Side-chain replacements in a nanobody against ribonuclease P protein component 4

A surface that mixes arginines and lysines with exposed hydrophobic side chains asks a binder to accommodate positive charge while covering nonpolar groups close by. The site considered here, on ribonuclease P protein component 4 from candidate division MSBL1, spreads these features over helix, strand and loop. All structures and outcomes are computed, and none is measured in the laboratory.

Target sequence: MGKMAGRSDLKKIALERVERLLDFASSVFKRRPDLAHRYAELAWKIKTRYNLRLPRRFKRKFCRKCQSFWAPGETCRVRLRPSSPPHLAITCLKCGYVQRIPYKE

Starting nanobody: QVQLVESGGGLVQAGGSLRLSCAASGSTFNFDFMGWYRQAPGKQRELVAAILDGDLIGYADSVKGRFTLSRDNAKNTVYLQMNSLKPEDTAVYYCNVYTGRDYWGQGTQVTVSS

Co-folded model of the target and the binder:
């Protein structure tokens, strides 16, 4: 905050913060699910504020509709779908939103 | 180059359990995708359980709640625990790994008798 930084530097810093928050959320979910959800909501706010493009592994850590943290079997359900094309379907158990991910390519 | 060896298949009565193993050898255990497929006589091969990006696990509807996929990174091995087996689970089960190209095991026969 005390140093002048260019726009691309600010986006890099913001992306690193989002990634750390989502990794922290994953690490604390079993003990503190409330904290994991708060980290996911904050990560969403930062991602939105700086218009960040997240790597795929981080896009699937939370619901983009309701911003809850996704822990498979707990806050989301993951199923294989054999058609159009074959994909993983992640259903948010809080709001019902479904995200689809091709599992090859 | 990766080589895959499946084991754990066999004959079991309906309601029984089997645990399949897929041991990977070669220069890498980092994979984009690893899955268990099965193929019954006269049917198309179907994906029943998979790991994407090393940590996202999904199941086909036909096996959810009965099959559990897990991995042991120290042994470069993925397991498929199959519980409450039904005659329709009878098939050859294949392990598949994708790391920019596909690798397949030779398959292991699972036979479930009524």

Numbering is sequential along each chain and follows no antibody scheme. Each variant is built on and compared with the template, the best design up to that point.

The replacement p.Tyr98Gln is predicted to be roughly neutral for binding. In CDR3, Tyr98 rests against target Lys104, which glutamine only grazes. Binder Phe33 and Leu52 also lose some packing, while binder Asp32 gains a salt bridge to target Arg56 and binder Tyr37 a hydrogen bond to the Lys104 backbone. These shifts may cancel out. The template keeps tyrosine.

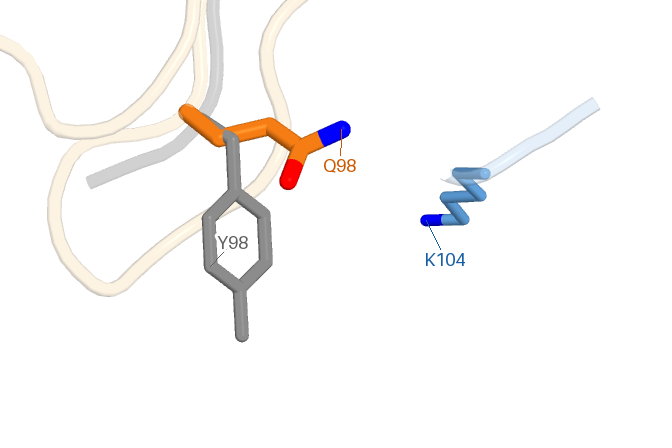
Overlay of p.Tyr98Gln on the variant's pose near target Lys104, with the old side chain gray, the new one orange and the target blue. Here and below, any dashes link polar atoms that lie close in one sampled model; the text goes by what most predictions agree on, which may be fewer bonds.

As for p.Asp55Asn, the nanobody ends up binding worse in the prediction. Asp55 in CDR2 forms salt bridges with target Arg60 and Lys61, and the variant has no reliable pose. Because asparagine is similar in size, the lost charge is the likely cause.

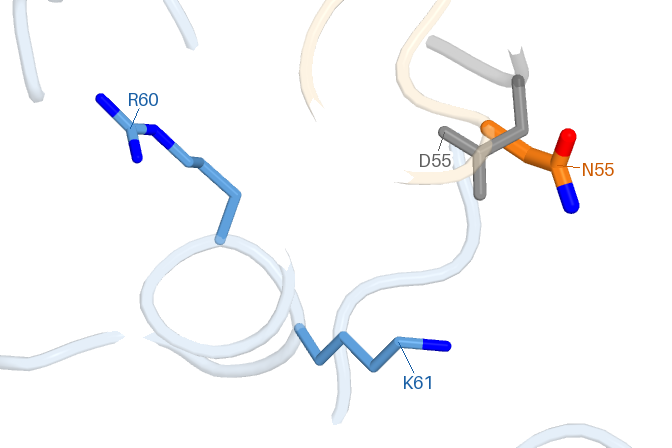
The p.Asp55Asn site with target Arg60 and Lys61.

Introducing p.Asn30Ser/p.Gly58Ala raises predicted binding. Position 30 in CDR1 makes no lasting target contact with either side chain. In CDR2, Gly58 skims target Val78, Leu80 and Leu88, whereas alanine packs against Leu80, perhaps filling a small hydrophobic gap. Both replacements enter the template, although this variant alone cannot separate their effects.

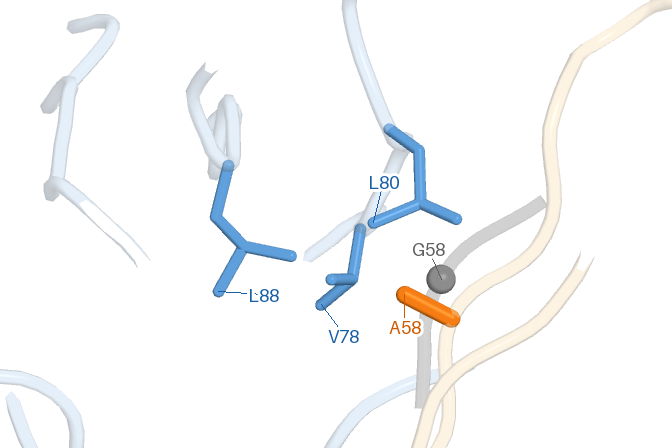
The p.Gly58Ala site with target Val78, Leu80 and Leu88.

With p.Ala50Gly/p.Leu52Asp, the nanobody is expected to bind much less avidly. In the template's CDR2, Ala50 touches target Leu80, and Leu52 lies against target Arg56, Leu88 and Tyr103. The variant cannot be placed with confidence. Lost nonpolar packing or the cost of burying a carboxylate could be responsible.

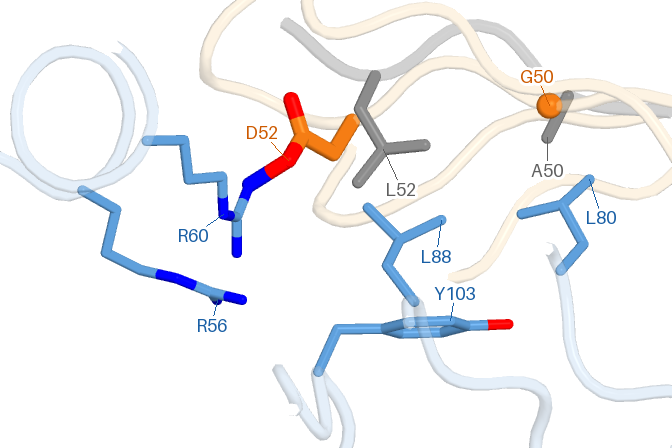
The p.Ala50Gly/p.Leu52Asp sites with target Arg56, Arg60, Leu80, Leu88 and Tyr103.

For p.Leu56Ile, modelled binding goes down. Leu56 in CDR2 contacts target Arg60, Pro72 and Val78. Isoleucine is similarly hydrophobic but branches nearer the backbone, so shape may matter here, though there is no dependable pose to show how.

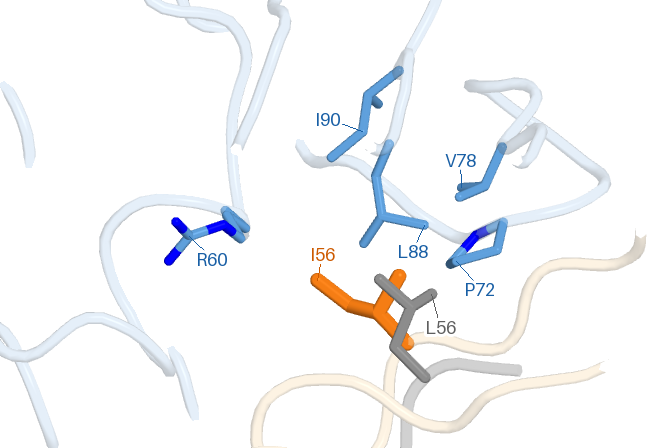
The p.Leu56Ile site with target Arg60, Pro72 and Val78.

In the p.Ala58Gly variant, the computed interaction is weakened. Packing on target Leu80 gives way to glancing contact again. Since binder Ser30 remains, this reversal isolates the alanine methyl group and supports crediting it with the earlier gain.

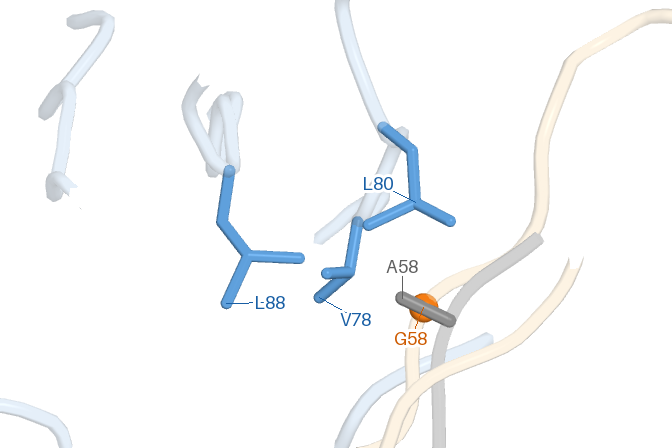
The p.Ala58Gly site with target Val78, Leu80 and Leu88.

The replacement p.Asn96Trp is predicted to be strongly unfavorable for binding. Asn96 in CDR3 hydrogen-bonds to target Lys104, and no convincing complex emerges with tryptophan. The bulky indole may crowd the interface, so the loss need not reflect the value of that hydrogen bond.

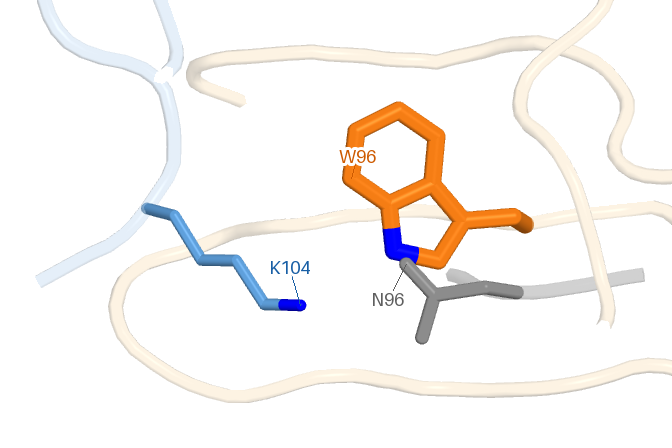
The p.Asn96Trp site with target Lys104.

As for p.Phe33Asp/p.Leu52Asp, predicted binding ends up far worse. Phe33 in CDR1 lies against target Tyr103 and Lys104, and binder Leu52 also covers Tyr103. The variant's placement is uncertain. Both variants containing Asp52 fare badly, which suggests that a basic target does not welcome acid at its nonpolar contacts, but neither isolates that replacement.

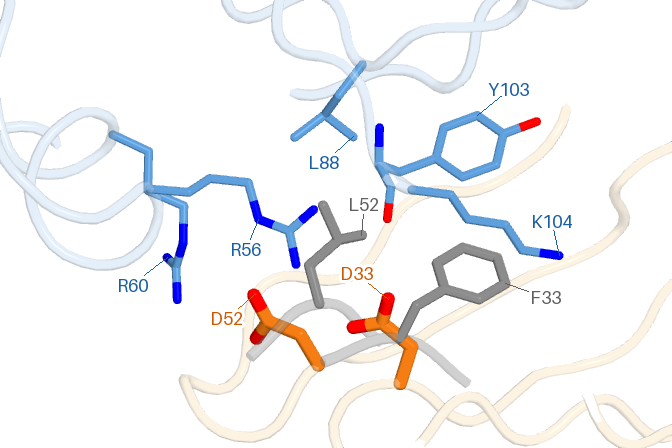
Overlay of p.Phe33Asp/p.Leu52Asp on the template's pose, with target Arg56, Leu88, Tyr103 and Lys104.

Introducing p.Phe33Leu/p.Ala58Lys sharply lowers computed binding. It removes the aromatic ring beside target Tyr103 and Lys104 and puts a long cation where a methyl meets target Leu80. Lysine plausibly suits neither the space nor the basic surroundings, but no trustworthy pose results, and the leucine may contribute too.

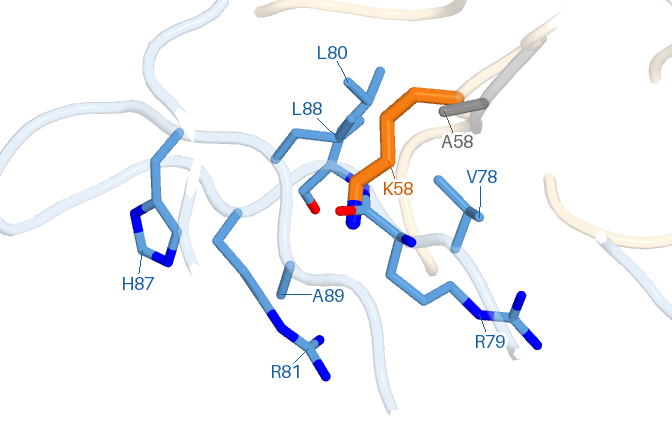
Overlay of p.Ala58Lys on the template's pose, with target Val78, Arg79, Leu80, Arg81 and Leu88.

With p.Leu56Trp, the nanobody is expected to bind less avidly. Tryptophan keeps the contacts with target Arg60, Pro72 and Val78 and adds Trp70, Cys76 and Ile90. However, binder Ala50 leaves target Leu80, and binder Asp53 loses its salt bridge to target Arg56. The larger ring appears to gain local packing at the expense of its CDR2 neighbors.

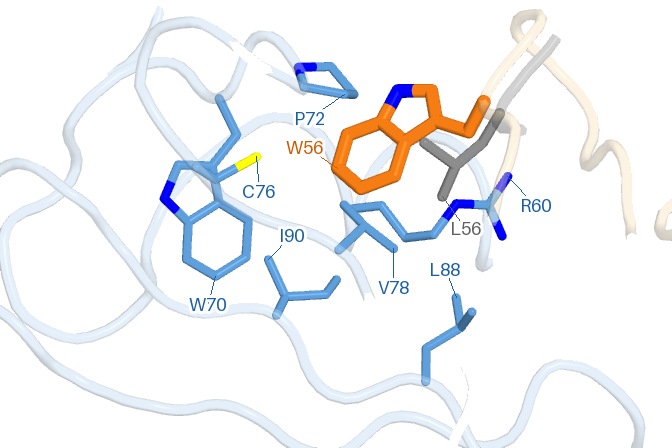
The p.Leu56Trp site with target Arg60, Trp70, Pro72, Cys76, Val78 and Ile90.

For p.Asp53Asn/p.Tyr59Asn, modelled binding drops steeply. In the template's CDR2, Asp53 pairs with target Arg56 and Arg60, and Tyr59 makes a backbone-to-backbone hydrogen bond with target Leu80. The variant has no well-defined pose. Neutralizing the aspartate is a plausible cost, but it cannot be separated from the change at position 59.

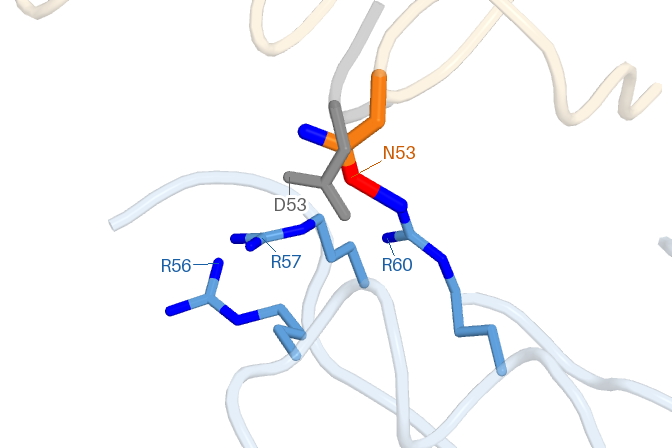
The p.Asp53Asn site with target Arg56, Arg57 and Arg60.

In the p.Leu52Ile variant, the predicted interaction is strengthened, and Ile52 joins the template. Isoleucine retains packing on target Leu88 and Tyr103 but lacks leucine's contact with Arg56 in this model. Its shape may fit the nonpolar patch better, although the contacts alone do not explain the gain.

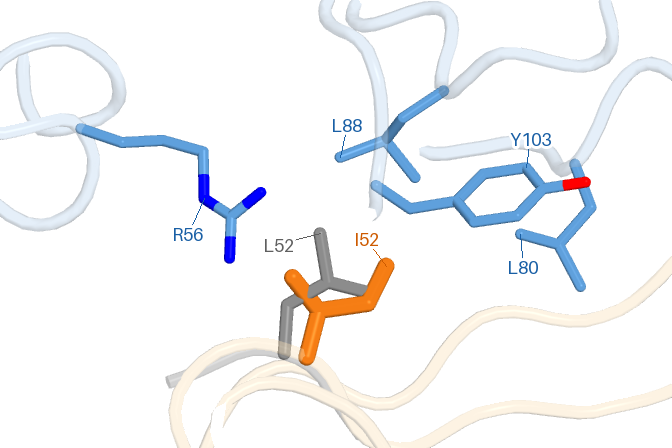
The p.Leu52Ile site with target Arg56, Leu80, Leu88 and Tyr103.

The replacement p.Tyr59Phe is computed to be about neutral for binding. The hydrogen bond to target Leu80 runs between backbones and persists, so the hydroxyl seems dispensable. The template retains Tyr59.

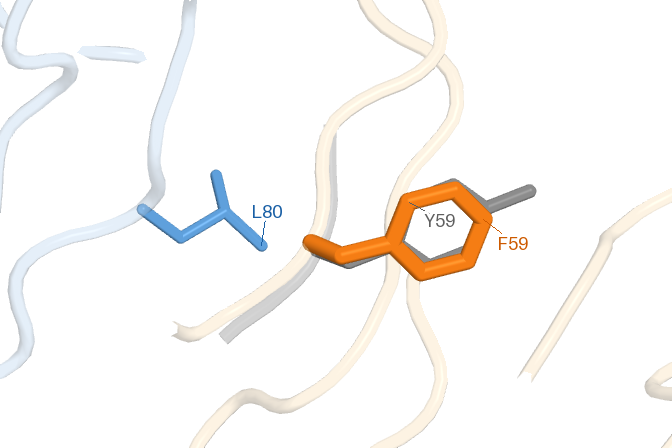
The p.Tyr59Phe site with target Leu80.

As for p.Ala58Asn/p.Tyr98Gln, the nanobody is predicted to bind far worse. The original residues contact target Leu80 and Lys104, respectively, while their replacements cannot be located reliably. Gln98 alone is tolerated on an earlier template, so suspicion falls on placing a larger, polar residue at position 58.

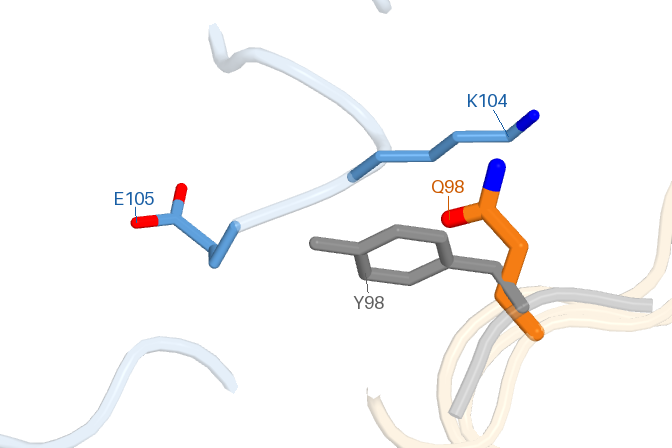
Overlay of p.Tyr98Gln on the template's pose, with target Lys104 and Glu105.

Introducing p.Tyr59Asn/p.Asp102Val greatly lowers modelled binding. Binder Asn59 only brushes target Arg79 and Leu80, and the backbone hydrogen bond is gone. In CDR3, position 102 trades a salt bridge with target Lys104 for packing on Glu105, and binder Asn96 loses its bond to Lys104. Either replacement, or both, could account for the decline.

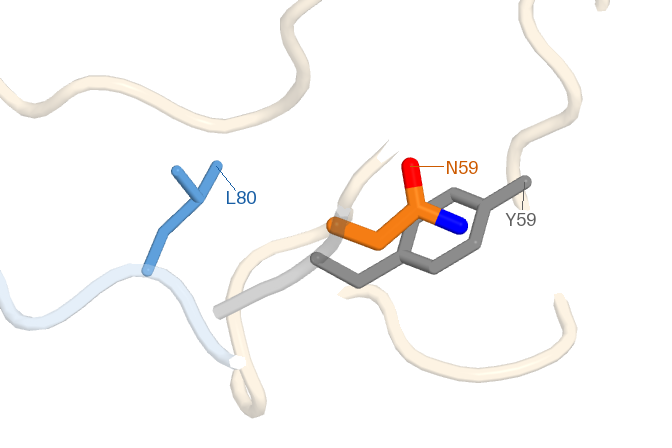
The p.Tyr59Asn site with target Leu80.

With p.Phe33Tyr, the nanobody is expected to bind less avidly. Tyrosine keeps contact with target Lys104 but leaves Tyr103 to pack against and hydrogen-bond with Arg56. Binder Ala50 now reaches Tyr103, while binder Asn96 loses its bond to Lys104. The new polar contact apparently does not repay the cost of accommodating a larger side chain.

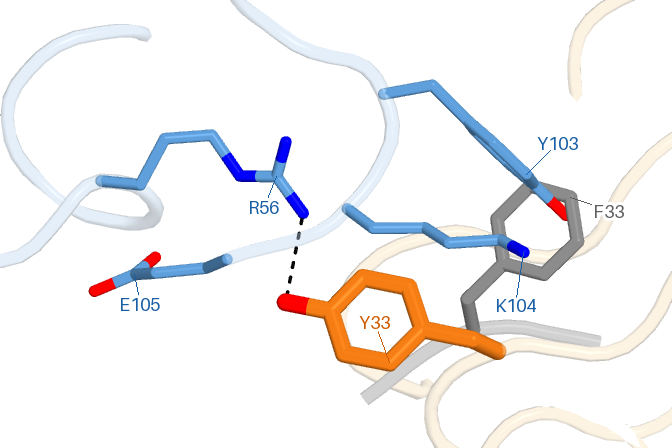
The p.Phe33Tyr site with target Arg56, Tyr103, Lys104 and Glu105.

For p.Phe33Gly, predicted binding goes up greatly, and the replacement is kept. Glycine gives up the ring's packing on target Tyr103 and Lys104, and the hydrogen bond from binder Asn96 is again lost. In exchange, binder Asp32 gains a backbone hydrogen bond to target Arg56, and framework Leu47 gains packing and a backbone-to-backbone hydrogen bond with target Pro82. Removing the ring may let the nanobody settle more closely elsewhere.

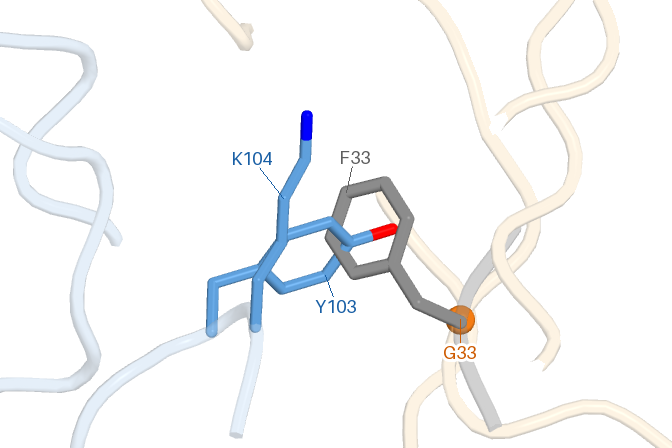
The p.Phe33Gly site with target Tyr103 and Lys104.

The best design overall carries p.Asn30Ser/p.Phe33Gly/p.Leu52Ile/p.Gly58Ala and is predicted to bind far better than the starting nanobody, in a confidently modelled complex.

Final sequence: QVQLVESGGGLVQAGGSLRLSCAASGSTFSFDGMGWYRQAPGKQRELVAAIIDGDLIAYADSVKGRFTLSRDNAKNTVYLQMNSLKPEDTAVYYCNVYTGRDYWGQGTQVTVSS

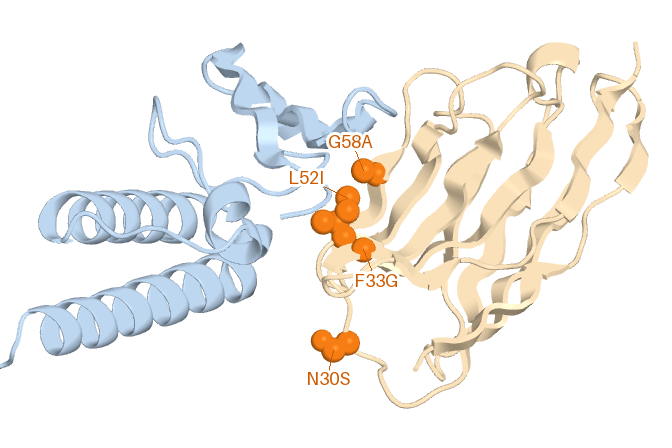
The final complex, with the target pale blue, the binder pale orange and side chains that differ from the start as orange spheres.

The predictions favor a binder whose CDR2 combines acidic residues with closely fitted nonpolar ones. Asp53 and Asp55 face the target's basic helix around Arg56 and Arg60, while binder Ala50, Ile52, Leu56 and Ala58 cover target Val78, Leu80, Leu88 and Tyr103. Either tyrosine or phenylalanine at binder position 59 preserves backbone pairing with Leu80. Outside this segment, glycine is favored at position 33, binder Leu47 meets target Pro82, and binder Asp61 and Asp102 pair with target Arg79 and Lys104, respectively.

The predictions disfavor neutralizing binder Asp55, isoleucine or tryptophan at position 56, glycine at 58, tyrosine at 33 and tryptophan at 96. Paired replacements also argue, less directly, against aspartate at 52, larger polar residues at 58 and asparagine at 59. Overall, they favor side chains that let the whole interface seat well over those that merely add local contacts.